A binder for this site on a bacterial UspA domain-containing protein had to suit a chemically mixed surface. Helices lay beside a strand, and nonpolar side chains, which favor burial, sat among amides and charged groups, which need partners once water is displaced.

Target sequence: MKRLLTATDFSAPSRHAVDRAYRLAAEREWPLHLVHAIAPGMFDELQSMLGGDTPSLNDAAITDARTRMAALNGDPKHARGVVADCEVLQGKPIDSIARHADEIDAGLLVLGARGEGFLRQLTLGSTASRLLRKTRHPMLVVKQAPHESYRRALVTIDFSPASVAALHLVRQVAPDAALILLHAVEIPFEGKMQYANVDPGIIQQYRIQAQLEGMRKLRDLARREALPDADTQLLALHGDAPRLILEQEQEQDCDLIVVGKRGVNMLEELLLGSTTKHVLMESQGDVLVSSDH

Starting 77-residue minibinder: MIDISVLLGKITEEETPEGKFKIIEIQGKKIKLPPDSDLPPKYFKLGDKVYQLIKVDDNTYDVIVYENEDLFKKVLK

Co-folded model of the target and the binder:
Amino acid sequence: MKRLLTATDFSAPSRHAVDRAYRLAAEREWPLHLVHAIAPGMFDELQSMLGGDTPSLNDAAITDARTRMAALNGDPKHARGVVADCEVLQGKPIDSIARHADEIDAGLLVLGARGEGFLRQLTLGSTASRLLRKTRHPMLVVKQAPHESYRRALVTIDFSPASVAALHLVRQVAPDAALILLHAVEIPFEGKMQYANVDPGIIQQYRIQAQLEGMRKLRDLARREALPDADTQLLALHGDAPRLILEQEQEQDCDLIVVGKRGVNMLEELLLGSTTKHVLMESQGDVLVSSDH
Amino acid sequence: MIDISVLLGKITEEETPEGKFKIIEIQGKKIKLPPDSDLPPKYFKLGDKVYQLIKVDDNTYDVIVYENEDLFKKVLK
């Protein structure tokens, strides 16, 4: 049983994430926590300008936020019988959401690609990437309105513990989705061979052998993890990992991309790998980012 | 852009009123294999592409897909 944590800024993009979170909570019978963050001092200047008899604007904002979140529980089209535990967080949004995730021991954060209001050009990588670096919890980044359960998940595999954890996570989050395991194959010394004008046929043979080795590892992983034969596809492709992932998202019609988070070290805030950053910024489908463990 | 791929292929038999035939499933696509073979062929063409089958298990193959026949000829010695 996982506790879901979703956050809203009451924008349409954040509503997609909230609706996905309600759907997941209903499908999995997982508890749902819904939060809205209000920065400290947000109303101080206006409060001062309006004079001493003005009721607290901060208290009014808290009350309004609770009312709007409670209305989401009452929406029969989207709540699906789920009653979220609603909380207004007072603090900087990213910090307060990360801290609250730790407090409730969240199993999955479900967040929108971006907020509305001031700028659409604030990238997904700005908000979600900062939160991913602040929290140890896995995250589902929602980009599209959730019309249905996930059908096809593209799982990126580099055979690290993080990519294996990503595979375990997707089976919990989207147990009925077909799986496509993608390994981006690297070829040692390829640049040196090209520079030395090695016969292109020999270079291609090296590429094929590296891809066959990648496929063997994928088969071994699928066997160890007891993945269902009928609904699992394996791809060992040569190329740049972000490019391959985005191409296969479209070619395989995937509605979920699953990537591992890459931490630098146990002693630092988590860093995102370059592949994860590219996917978060450029995918059409939703992105599930696993924890390191 | 991707000119050579390695994919997993799985062979099944299908029975029709007209007889049995073998199908290889690659990336969810079912491809009818050429007739008159007790074993899957080592190679076959479909459209512009060439498929090379390397047996892994009884019904499981690694499939090398060449986007055109010229690529296949360059690799084939």

All structures and binding effects described here were inferred by computation, not observed. In the starting model, the binder's first strand ran alongside the target strand, with a backbone hydrogen bond between binder V6 and target A236, while nonpolar side chains covered I208, L212 and M215 on a target helix. A script chose each trial's substitutions and applied them to the incumbent, the best design so far.

## Trial 1: L8→N

Binder L8, on the first strand, rested against target M215, R219 and L234. The L8→N variant was assessed, and its predicted binding was far stronger than that of the starting design. It became the incumbent.

N8 gave up the M215 and R219 contacts but stayed against L234 and formed a backbone-to-backbone hydrogen bond with it. Elsewhere, binder I2 reached target L237, and binder Q27 drew away from target L235. Better pairing of the two strands probably outweighed the lost packing.

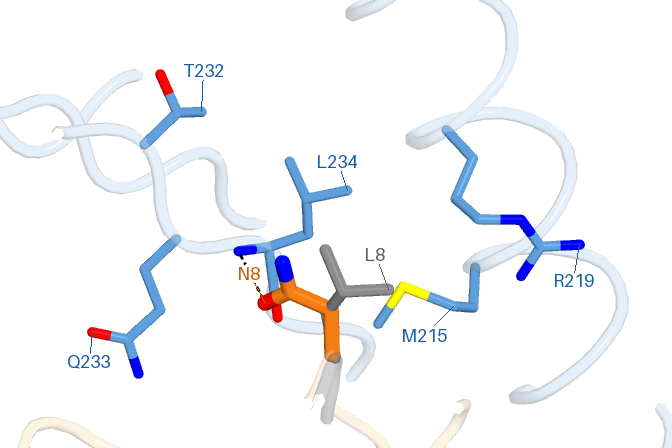
L8→N beside target M215, R219 and L234, with the old side chain gray, the new one orange and target residues blue. Throughout, dashed lines are the polar contacts of just the one model drawn; the description keeps to bonds found in a majority of the models.

## Trial 2: I2→W, I4→M, S5→R

Binder I2, in the N-terminal loop, touched target L237 and L244. On the first strand, I4 met target I208 and hydrogen-bonded through its backbone to Q211, while S5 grazed target Q211, A236 and L237. Together, the substitutions were expected to leave the complex about as stable, and the incumbent stayed.

W2 shifted to target P200 and Q204, M4 lay against Q204 and I208, and R5 formed salt bridges with target E247 and E251. However, binder V6 and N8 lost their backbone pairing, which may have cancelled the benefit of the new ion pairs.

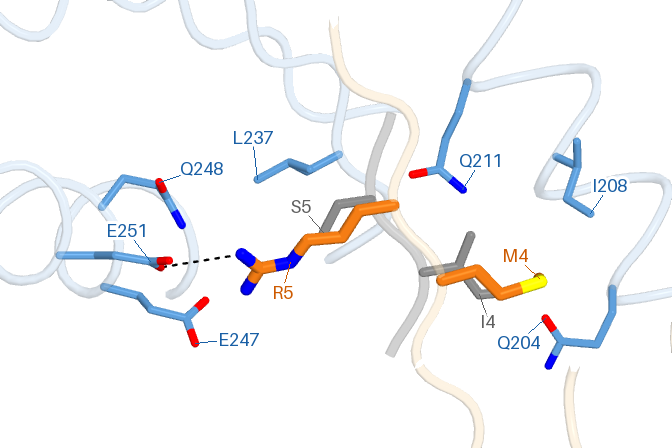
I4→M and S5→R with target Q204, I208, L237, E247 and E251.

## Trial 3: Y43→H

Binder Y43, on the fourth strand, had no persistent contact with the target. The predicted outcome of Y43→H was no real change in binding, and it was not kept.

H43 likewise found no partner, as suited a position away from the interface. Binder Q27 regained target L235 and binder I64 lost target I208, with no evident net effect.

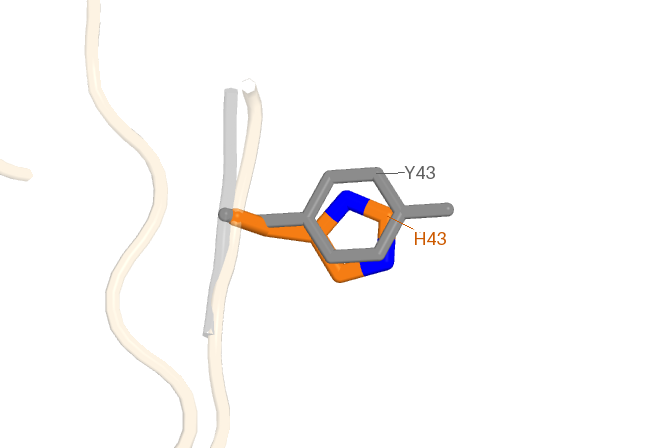
Y43→H, with no target residue near enough to be drawn.

## Trial 4: I2→V, K10→G

Binder I2 lay against target L237 and L244, and K10, on the first strand, against target D229. Computation gave essentially unaltered binding for the pair, so the incumbent stood.

V2 retained only L237, and G10 made no lasting contact. The contacts with L244 and D229 therefore seemed to contribute little.

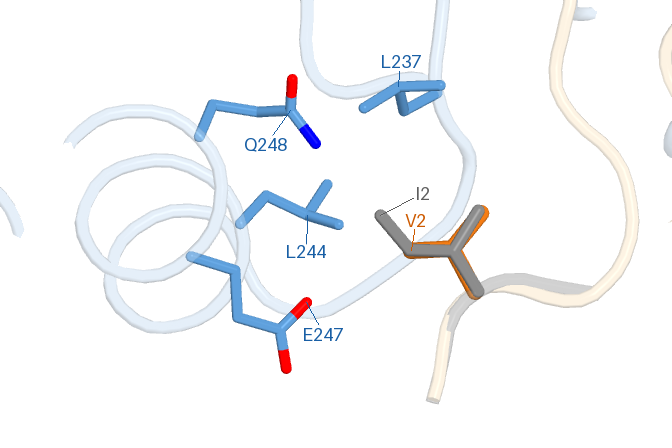
I2→V near target L237 and L244.

## Trial 5: D57→E

Binder D57, on the fifth strand, formed a salt bridge with target R223. For predicted binding, D57→E was detrimental, and it was discarded.

E57 kept the bridge. Binder I2 lost target L237, while N8 and Q27 gained target M215 and L235, respectively. Glutamate's extra methylene may have cost more to hold in place, but the contacts did not clearly explain the loss.

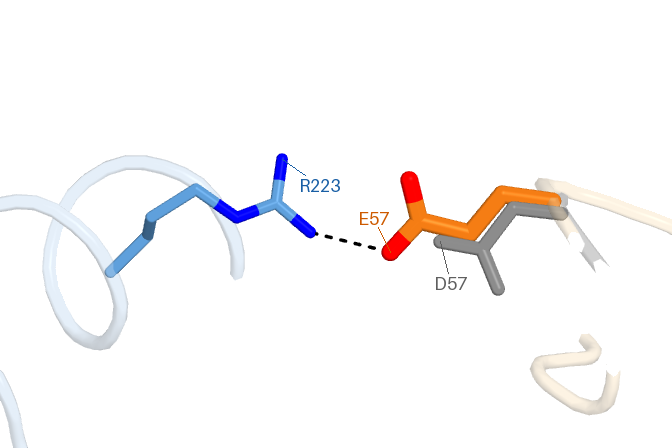
D57→E beside target R223.

## Trial 6: S5→A, Q27→Y

Binder S5 only brushed target Q211, A236 and L237, and the loop residue Q27 scarcely reached target Q233 and Q252. Grafting both substitutions onto the incumbent improved its modelled grip, and both were carried forward.

A5 remained as marginal as the serine, whereas Y27 settled against target L235 and Q252. An aromatic ring covering exposed leucine was a plausible source of the gain, although neither substitution was tested alone.

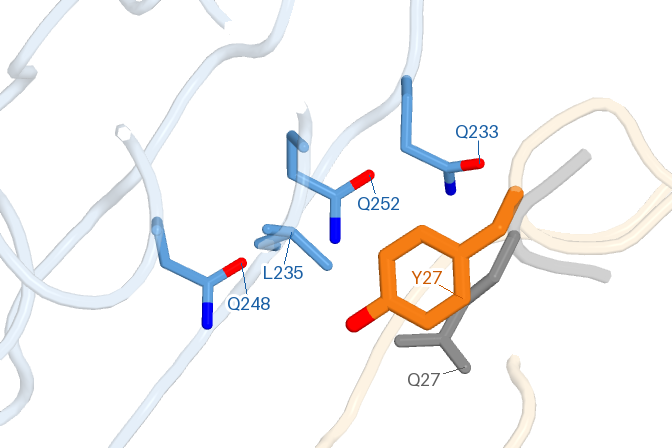
Q27→Y among target Q233, L235, Q248 and Q252.

## Trial 7: D3→E, L7→Y

Binder D3, in the N-terminal loop, lightly touched target Q204, and L7, on the first strand, leaned on target L235. When this variant was assessed, its computed binding was weaker than the incumbent's, and it was set aside.

E3 hydrogen-bonded to Q204, and Y7 spanned target L235 and L237. Binder N8 gained target M215 and R219 but lost its backbone pairing with L234 and its hydrogen bonds to Q233. The added side-chain contacts may have come at the expense of strand alignment.

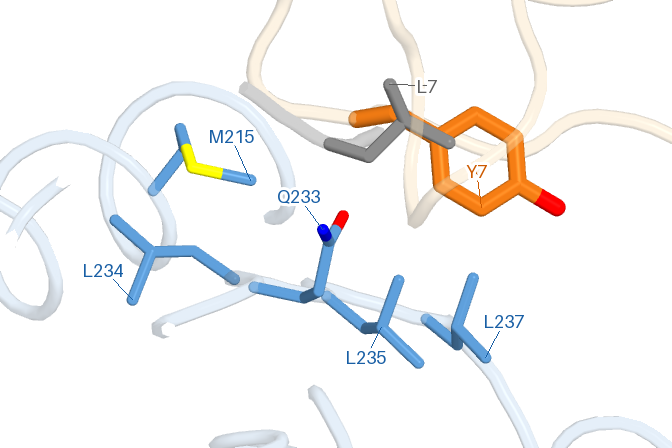
L7→Y near target M215, L234, L235 and L237.

## Trial 8: D3→T, I4→Q, I54→L

Binder D3 grazed target Q204, I4 engaged target I208 and Q211, and I54, on the fifth strand, covered target L212. The three substitutions were expected to weaken the complex greatly, and none was retained.

T3 had no stable contact, L54 still met L212, and Q4 kept the old contacts while adding hydrogen bonds to Q204. The contacts thus left the large loss unexplained. The cost of desolvating an amide beside I208 or a poorer fit of leucine could have contributed.

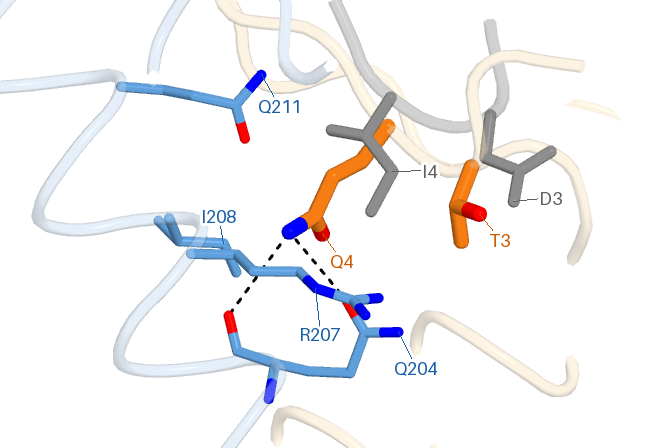
I4→Q and D3→T with target Q204, R207, I208 and Q211.

## Trial 9: A5→V, V6→K, L7→N

On the binder's first strand, A5 made only glancing contacts and L7 touched target L235. Between them, V6 nestled among target Q211, L212 and M215 and paired with the A236 backbone. The computed outcome was a large loss of binding, and the incumbent remained.

No reliable bound arrangement emerged, so new contacts could not be assigned. A charged lysine in valine's largely nonpolar niche was a likely cause, but its effect was not isolated.

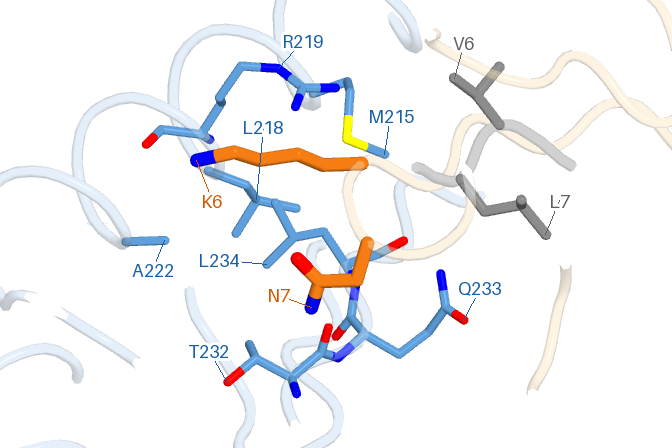
V6→K and L7→N laid onto the earlier design's pose, near target M215, R219 and L234.

## Trial 10: M1→G, L7→A, K74→L

The binder's terminal M1 skimmed target R243 and E247, L7 rested on target L235, and K74, in the helix, hardly reached target G201. Tighter binding was computed for this combination, which became the incumbent.

G1 had no regular partner, A7 only brushed the target, and L74 pressed against G201. Binder D3 gained a salt bridge with target R207, while N8 lost its bonds to Q233 but stayed paired with L234. Leucine may have suited the backbone surface that glycine leaves exposed, though credit could not be divided among the three.

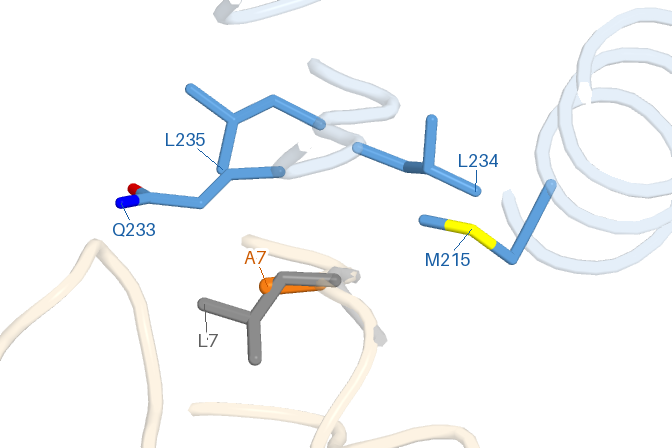
L7→A beside target M215, Q233, L234 and L235.

## Trial 11: Y27→L, Y43→H, L76→K

Binder Y27 lay on target L235 and Q252, while Y43 and the helix residue L76 had no sustained target contact. For predicted binding, the set was neutral, and it was not adopted.

L27 preserved both contacts and added a hydrogen bond from its backbone to target Q233. H43 and K76 stayed uninvolved, and binder V6 lost target L212. Position 27 apparently could use aliphatic bulk as readily as a ring.

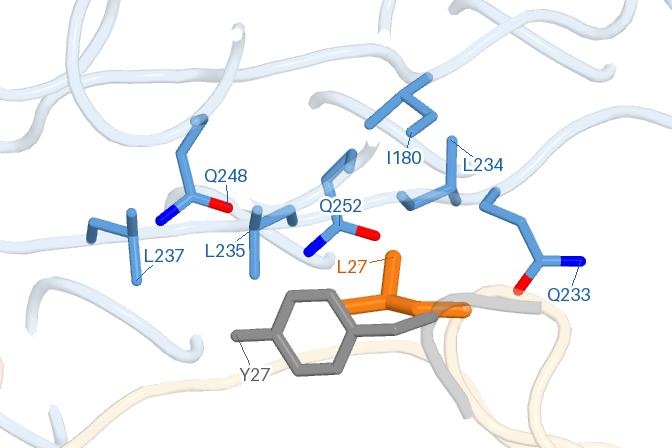
Y27→L with target Q233, L235 and Q252.

## Trial 12: I64→M

Binder I64, on the sixth strand, bridged target I208 and L212. Introducing I64→M loosened the incumbent's predicted grip, so isoleucine stayed.

M64 touched only I208. In addition, binder V6 lost L212 and binder Y66 lost I208. The branched isoleucine probably supported this nonpolar cluster in a way that flexible methionine could not.

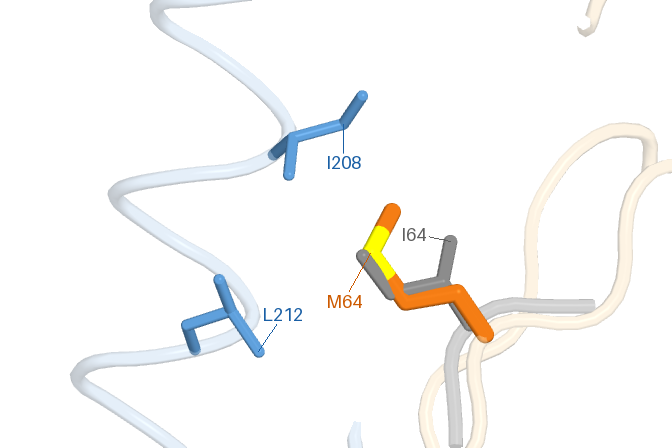
I64→M beside target I208 and L212.

## Trial 13: Y27→L, D57→E

Binder Y27 contacted target L235 and Q252, and D57 formed an ion pair with target R223. On assessment, the double variant's modelled binding was on par with that of the incumbent, which was kept.

L27 and E57 maintained those contacts, although binder V6 lost target L212. D57→E had been unfavorable alone in an earlier design, so its cost either depended on context or was offset by L27.

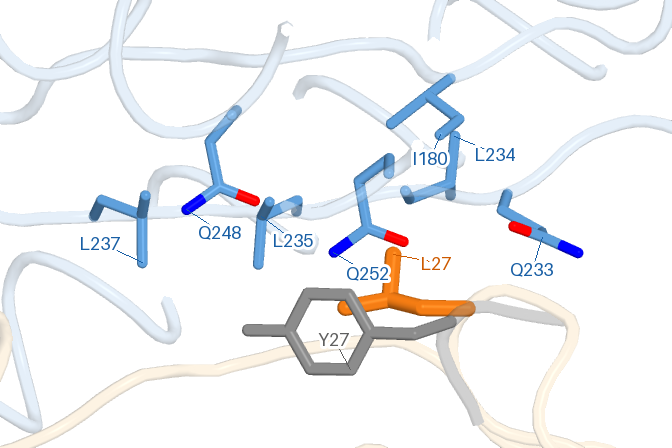
Y27→L near target L235, Q248 and Q252.

## Trial 14: I4→Y, A5→T, K10→A

Along the binder's first strand, I4 engaged target I208 and Q211, A5 grazed target Q211, A236 and L237, and K10 just reached target D229 and A230. These substitutions were expected to weaken the complex and were dropped.

Y4 kept the old contacts and added packing and a hydrogen bond with target Q204. T5 met L237, and A10 had no firm contact. The contacts offered no clear reason for the loss, though polar groups at positions 4 and 5 may have been costly to bury.

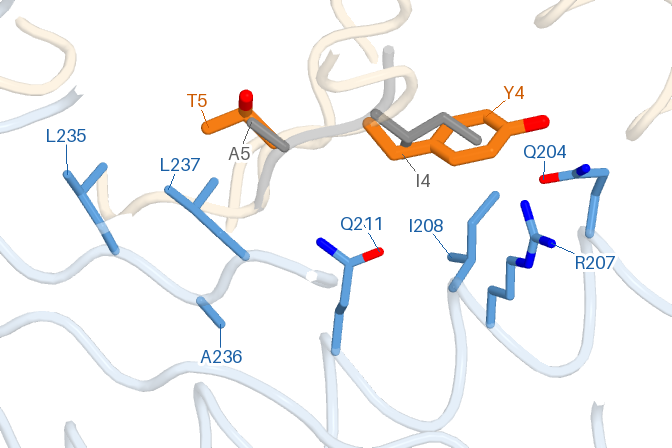
I4→Y and A5→T with target Q204, I208, Q211 and L237.

## Trial 15: N8→F

Binder N8 lay against target L234 and hydrogen-bonded to its backbone. The predicted outcome of N8→F was no real change in binding, and asparagine was retained.

F8 reached target M215, R219 and L234, as the original leucine had, but also kept the backbone pairing that leucine lacked. That two such different side chains performed alike suggested that their shared backbone bond mattered more than polarity.

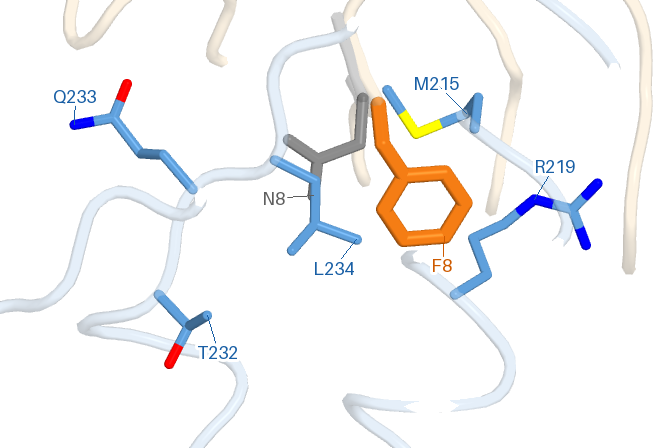
N8→F among target M215, R219 and L234.

## What the target favored

The best design came from trial 10 and carried M1→G, S5→A, L7→A, L8→N, Q27→Y and K74→L. Its interface was confidently modelled, and its predicted binding was far stronger than that of the start.

Final sequence: GIDIAVANGKITEEETPEGKFKIIEIYGKKIKLPPDSDLPPKYFKLGDKVYQLIKVDDNTYDVIVYENEDLFKLVLK

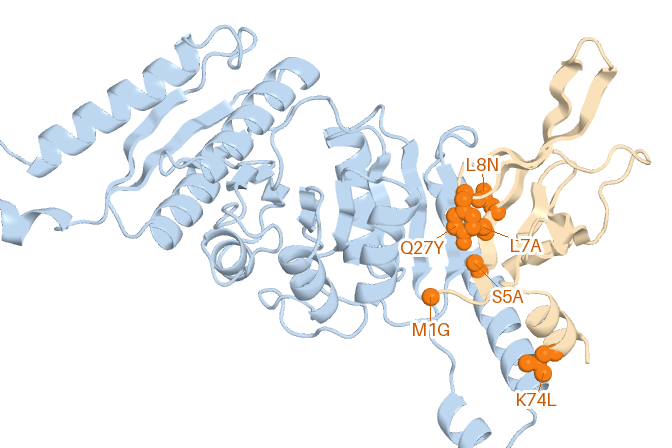
The final complex, with the target pale blue, the binder pale orange and side chains that differ from the start as orange spheres.

The predictions favored backbone pairing of binder positions 6 and 8 with target A236 and L234, with asparagine or phenylalanine at position 8. They also favored branched nonpolar residues, binder I4, V6, I54 and I64, over target I208, L212 and M215, although only I64 was tested alone.

Around this core, the preferred designs had tyrosine or leucine at position 27 against target L235 and, as part of one combined change, a small A7 and a nonpolar L74. Binder aspartates 3, 57 and 62 met target R207, R223 and R219, respectively.

The predictions disfavored methionine at position 64 and combinations that put a charge at position 6, glutamine or tyrosine at position 4, or tyrosine at position 7. Glutamate at position 57 offered no advantage. Extra side-chain contacts brought no predicted gain when they came at the cost of backbone pairing.